Interviewer: The target is a bacterial heavy metal transporter, or one domain of it: MEKKTYSVPAISCGHCVRAIVNELEDLPGVGQITGDADGKTVTVSFEAPATPDLIQSKLAEIGYPAAALS

The starting binder is a 92-residue miniprotein: SERRRREEEFKRRLRRAVRREAFRMIMEFARERGLDVDEEKVRDLARAAAVEAVGEFVRREGYNEAIGEREAIRIAAEKVREYRPEIYRMAR

This is the structural model for those sequences.
């Protein structure tokens, strides 16, 4: 299981985080997701077939474009 | 695949339409209550409402174009009602 944190500037409140969590949970290979509305971040645990590119692509698709934090 | 592209396009179109309607609903609610709200924050809530409503619609009904916009907007109205505490909190 791999873990990455994404910066998601469009997050503004807990409802944004809930929307993101619901959409990412549907991706195969995604496990735990933790959102921080104040920090505007989402941390995702995942394994194959999920990839960082797939996660970023889904976030962009739903209007919450993200950059992975190194 | 062409089917997956069509499904993604359907969701994008639906989210755009639902977002516009959710924004209108939130602004109307605020106006009716005399709440002074930040439109950028309302736009953010409308985006969240559209993502949640379209996601819920697709989980329940699949990619049913015949009822999609109307039903997704109905779900968005439910989300906007759930967001009312946040609308009051954002008001000046």
């Amino acid at each position: 299981m791999e873990k990455k944190t994404y910066s998601v500037p469009a997050i503004s409140c807990g409802h944004c985080v809930r929307a993101i969590v619901n959409e990412l949970e549907d991706l195969p290979g995604v496990g735990q997701i933790t959102g921080d509305a104040d920090g505007k971040t989402v941390t995702v645990s995942f394994e194959a077939p999920a990839t960082p590119d797939l996660i970023q692509s889904k976030l962009a698709e739903i209007g919450y474009p993200a950059a992975a934090l190194s | 695949s062409e089917r997956r592209r069509r499904e993604e396009e359907f969701k994008r179109r639906l989210r755009r339409a639902v977002r516009r309607e959710a924004f209108r609903m939130i602004m109307e609610f605020a106006r009716e209550r005399g709440l002074d709200v930040d439109e950028e924050k309302v736009r953010d809530l409308a985006r969240a409402a559209a993502v949640e409503a379209v996601g819920e619609f697709v989980r329940r009904e699949g990619y049913n174009e015949a009822i999609g916009e109307r039903e997704a907007i109905r779900i968005a109205a439910e989300k906007v009602r759930e967001y009312r505490p946040e609308i009051y909190r954002m008001a000046r």

Where do they meet?

Designer: The binder's second helix, flanked by its first and third, lies across the target's A10–C13 loop, the helix from H15 to D26, and the stretch from K58 to Y64. All structures and binding effects here are a model's predictions, not measurements.

Interviewer: Binder Y83, in the third helix, rests against target H15. Does Y83→W hold on as well?

Designer: No, its predicted hold is far weaker. Tryptophan hydrogen-bonds to H15, but binder E82 loses its salt bridge to target R18. The larger ring may disturb its neighbours.

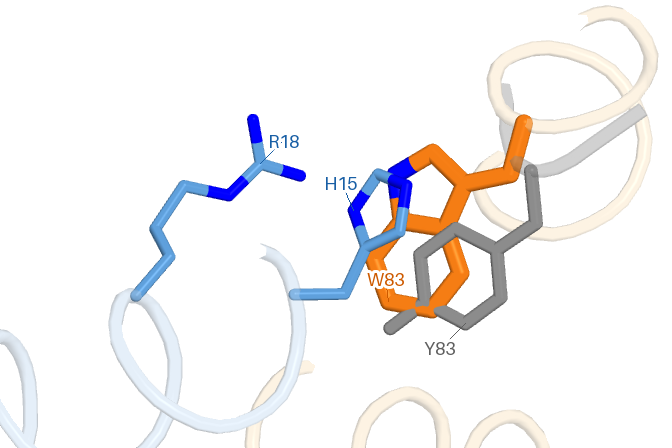
Y83→W beside target H15 and R18, with the old side chain gray, the new one orange and target residues blue. The close-ups each come from a single predicted structure, whose polar contacts are dashed; the description keeps to bonds found in a majority of the models.

Interviewer: Binder R59, in the second helix, forms salt bridges with target E23 and D26. Characterise R59→W.

Designer: Unfavourable: predicted binding suffers. Tryptophan finds no lasting contact, and the acidic patch probably misses the positive charge.

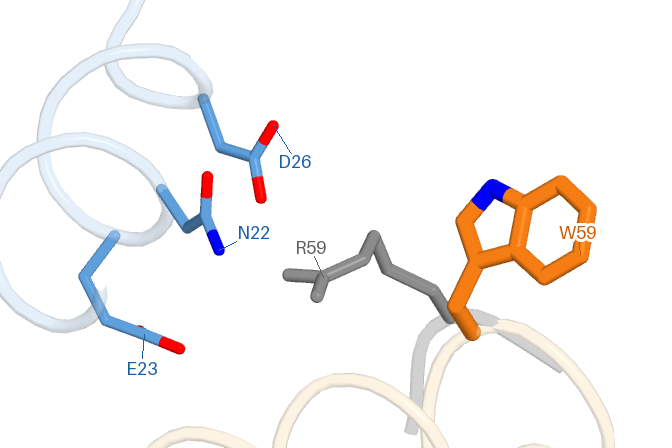
R59→W with target N22, E23 and D26.

Interviewer: In the same helix, R47 lies against target G63 and Y64. How does R47→G affect the favourability of binding?

Designer: It drops sharply in the model. Glycine only grazes Y64, so the packing is gone, and it may also loosen the helix.

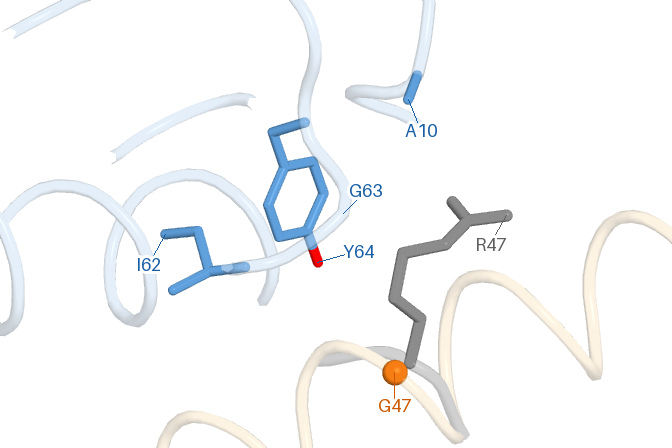
R47→G with target A10, I62, G63 and Y64.

Interviewer: Nearby, binder L45 just brushes target C13 and H15. How does L45→Y change affinity?

Designer: It probably lowers it greatly. Tyrosine packs against both residues, so the added contact leaves the loss unexplained.

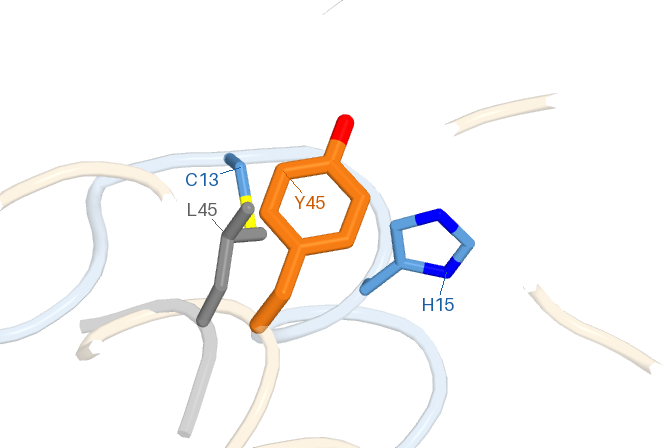
L45→Y with target C13 and H15.

Interviewer: Binder E86, in the third helix, leans on target H15. What does E86→R do?

Designer: It severely impairs predicted binding, leaving no reliable placement. A long, positive side chain may suit the histidine's surroundings poorly.

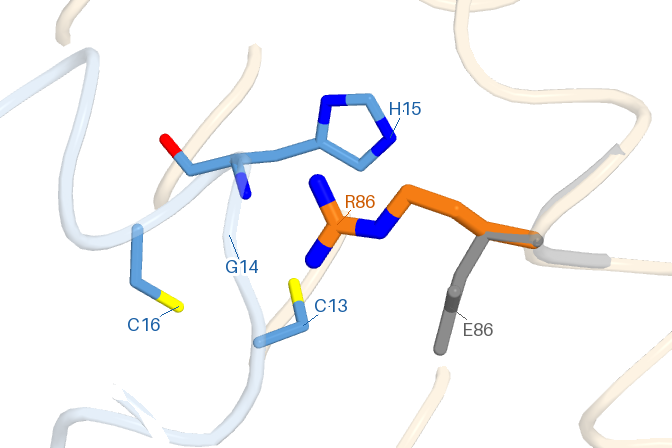
E86→R, overlaid on the earlier design's pose, with target C13, G14, H15 and C16.

Interviewer: Back to L45, at the fringe of target C13 and H15. Is L45→Q a gain or a loss?

Designer: Seemingly a large loss. Glutamine still only skims them, and new salt bridges from the binder's first helix don't compensate. Since tyrosine also fares badly, leucine may matter for the binder's own packing.

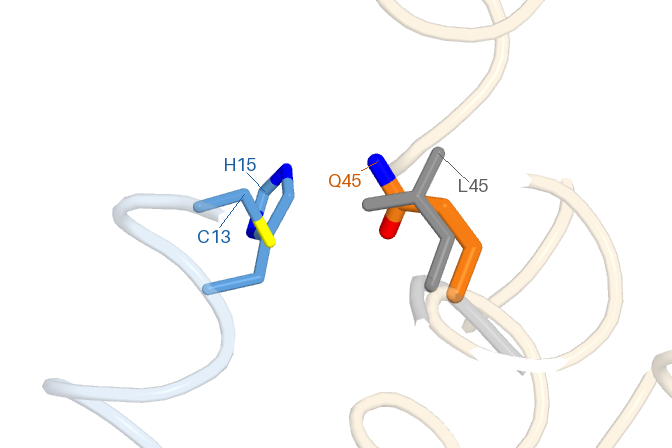
L45→Q with target C13 and H15.

Interviewer: With R59→S replacing the arginine that pairs with target E23 and D26, does the binder hold on as well?

Designer: No, it is predicted to hold less well. Serine makes no stable contact, and binder A48 slips off target C16. Large and small neutral replacements both lose, pointing to the charge.

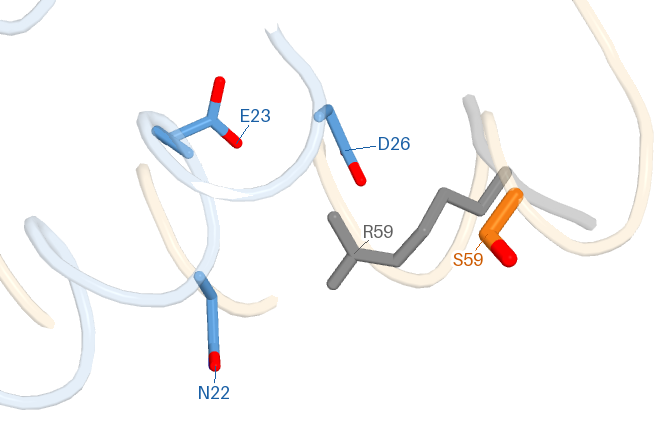
R59→S with target N22, E23 and D26.

Interviewer: Binder G55, in the second helix, hardly reaches target E23. Characterise G55→L.

Designer: Favourable: predicted binding improves, and this design becomes the incumbent. Leucine packs against target N22 and E23, and binder R15 gains a salt bridge to E23. Leucine likely fills a gap while steadying the helix.

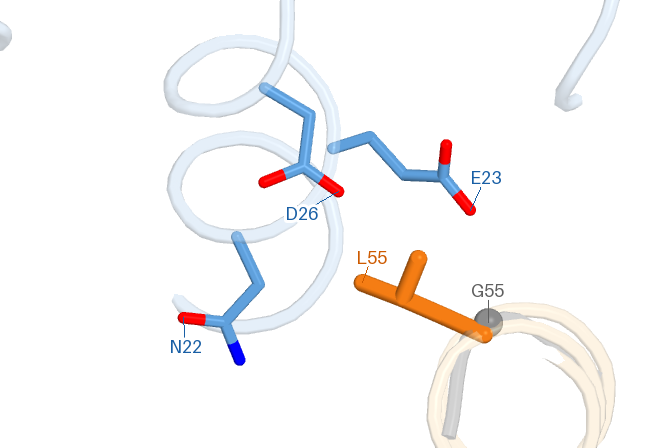
G55→L with target N22, E23 and D26.

Interviewer: That R15, in the first helix, now bridges target E23 and E61. How does R15→W affect favourability?

Designer: The computed favourability falls steeply, with no dependable binding arrangement. A bulky neutral ring presumably cannot replace a positive charge between acids.

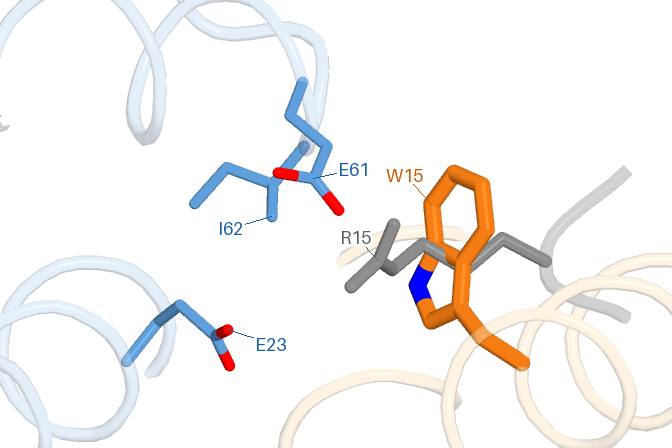
R15→W with target E23, E61 and I62.

Interviewer: Binder E52, in the second helix, pairs with target R18 and packs against A19. How does E52→R change affinity?

Designer: It probably lowers it drastically; the model cannot place the binder with confidence. Arginine facing R18 likely turns attraction into repulsion.

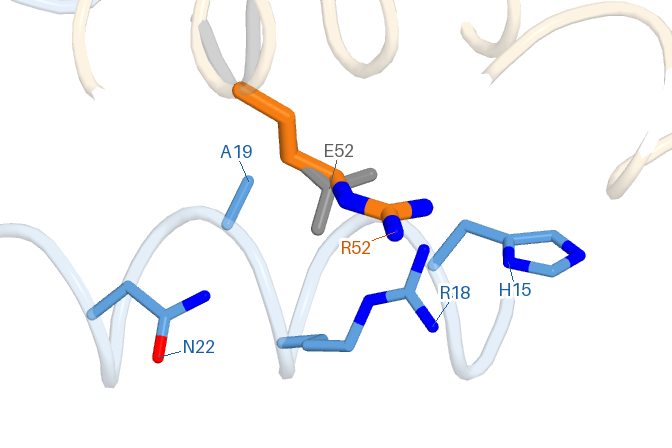
E52→R, overlaid on the earlier design's pose, with target H15, R18, A19 and N22.

Interviewer: R47 still rests on target G63 and Y64. What does R47→E do?

Designer: It badly impairs modelled binding, and the docking becomes uncertain. Considering glycine too, I infer that arginine's long side chain is needed to cover this loop.

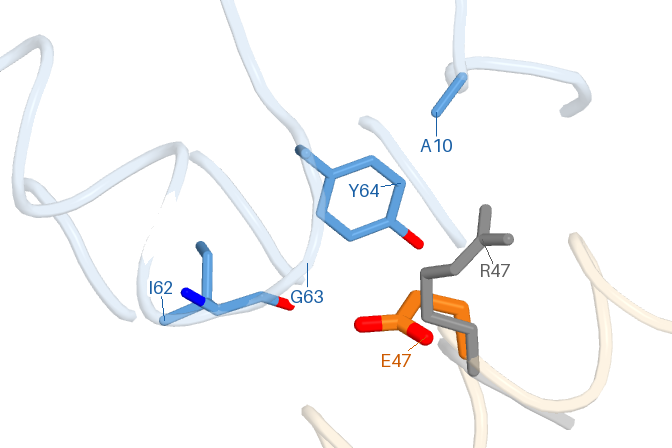
R47→E with target A10, I62, G63 and Y64.

Interviewer: Is E52→Q, at the position touching target R18 and A19, a gain or a loss?

Designer: Seemingly a wash, so the incumbent stays. Glutamine keeps the A19 packing and hydrogen-bonds to target H15's backbone, though the salt bridges from binder positions 52 and 82 to R18 disappear. Negative charge looks optional here.

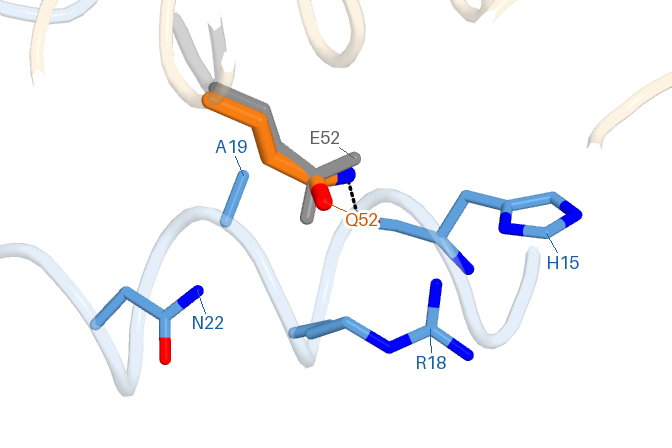
E52→Q with target H15, R18, A19 and N22.

Interviewer: Y83 still sits against target H15. Does Y83→H hold on as well?

Designer: No, the predicted hold is much weaker, with no trustworthy pose. The smaller, more polar ring may cover H15 inadequately.

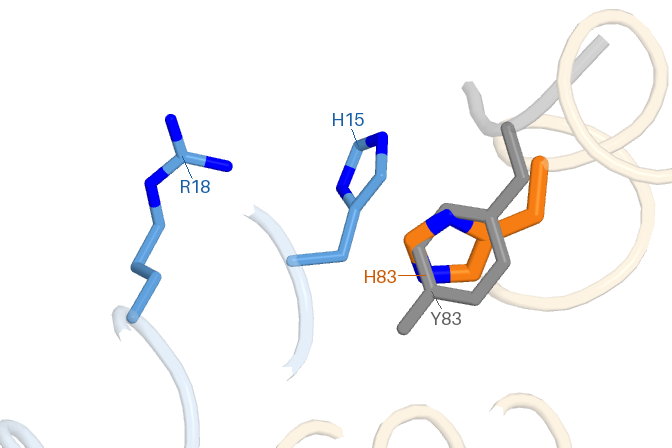
Y83→H with target H15 and R18.

Interviewer: Binder A48, in the second helix, nestles against target H15 and C16, and its backbone hydrogen-bonds to Y64. Characterise A48→S.

Designer: Very unfavourable in the prediction, which settles on no convincing complex. This close-packed spot may be unable to accommodate a hydroxyl.

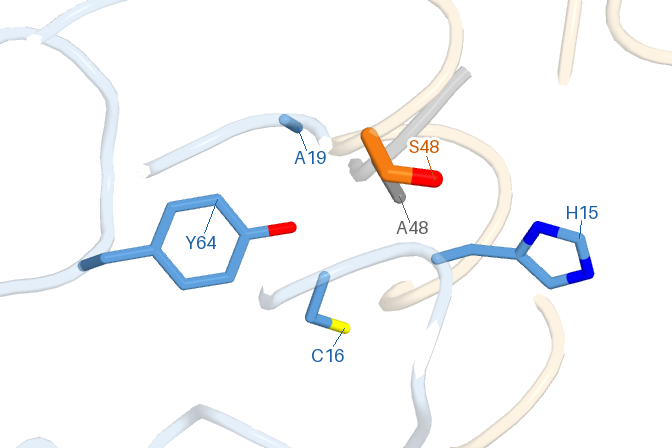
A48→S with target H15, C16, A19 and Y64.

Interviewer: In the incumbent, R59 pairs with target D26 and hydrogen-bonds to N22's backbone. How does R59→E affect favourability?

Designer: It is expected to plunge, and the binder's position becomes doubtful. Glutamate probably repels the acidic patch, which would explain a heavier penalty than with neutral replacements.

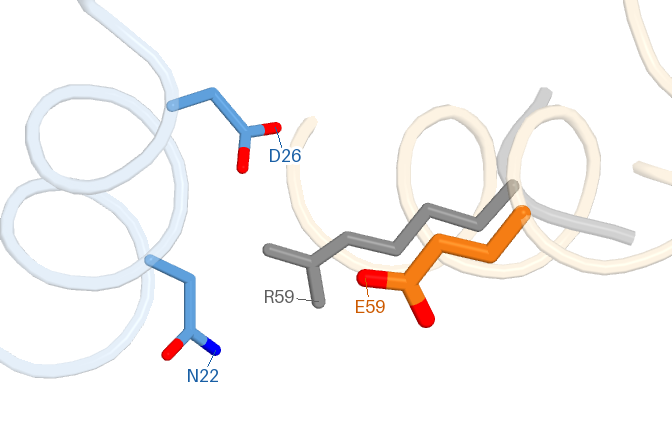
R59→E with target N22 and D26.

Interviewer: Binder D44, in the second helix, touches and hydrogen-bonds to target S12. How does D44→S change affinity?

Designer: It probably raises it, making this the incumbent, with L55 retained. Serine keeps the S12 bond, adds one to target A10's backbone, and bonds to Y64 through its own backbone. Binder R47 gains a bond to target G63's backbone, though some contacts elsewhere fade. A smaller, uncharged residue likely fits these loops more closely.

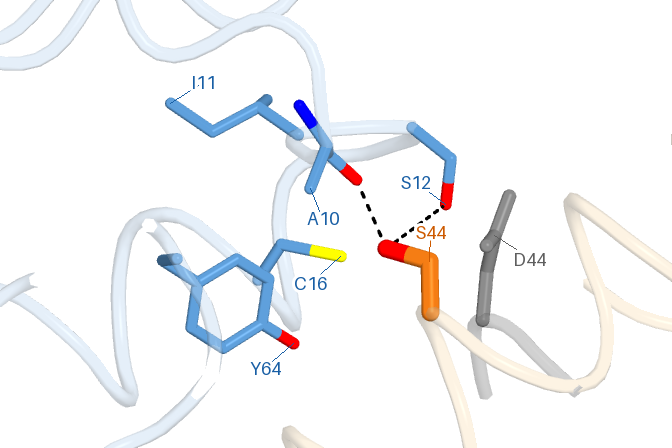
D44→S with target A10, I11, S12, C16 and Y64.

Interviewer: Y83 continues to contact target H15. What does Y83→W do in this incumbent?

Designer: It leaves predicted binding about unchanged, so tyrosine stays. Tryptophan again hydrogen-bonds to H15, and binder E82 again loses target R18, but binder E52 now bonds to target A19's backbone. The same mutation was very costly in the starting design, so its effect apparently depends on the surrounding sequence.

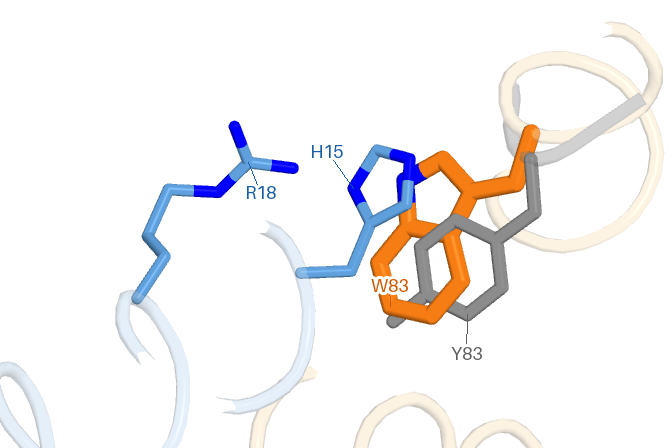
Y83→W with target H15 and R18.

Interviewer: Which design is best overall?

Designer: The one carrying G55→L and D44→S, which has a confidently modelled interface and is predicted to bind better than the start: SERRRREEEFKRRLRRAVRREAFRMIMEFARERGLDVDEEKVRSLARAAAVEAVLEFVRREGYNEAIGEREAIRIAAEKVREYRPEIYRMAR

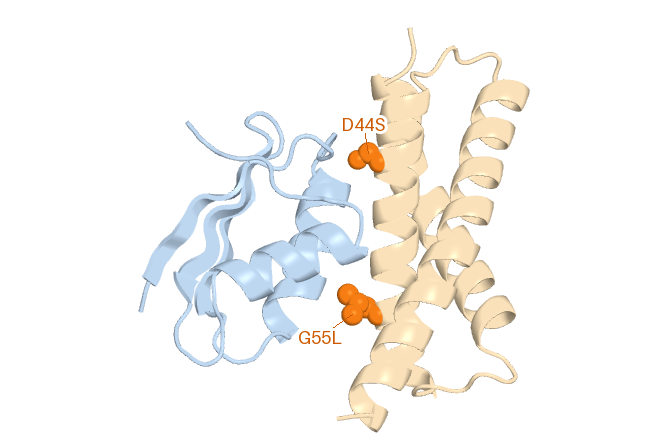
The final complex, with the target pale blue, the binder pale orange and side chains differing from the start as orange spheres.

Interviewer: What does this target want from a binder?

Designer: The predictions favor a close-fitting second helix: small, polar S44 by the target's A10 and S12, long R47 over G63 and Y64, tiny A48 beside Y64, and leucine at 55 against N22 and E23. Binder V51 packs against target A19 and I62, but is untested. Around target H15, they favor the binder's L45, E86 and a large aromatic at 83.

They also favor arginine at binder 15, between target E23 and E61, and at 59, although R59 makes no steady contact in the final model. Opposite target R18, binder 52 accepts glutamate or glutamine. Avoid reversing the charges at 47, 52, 59 or 86, adding a hydroxyl at 48, or assuming that extra contact, as with tyrosine at 45, means better predicted binding.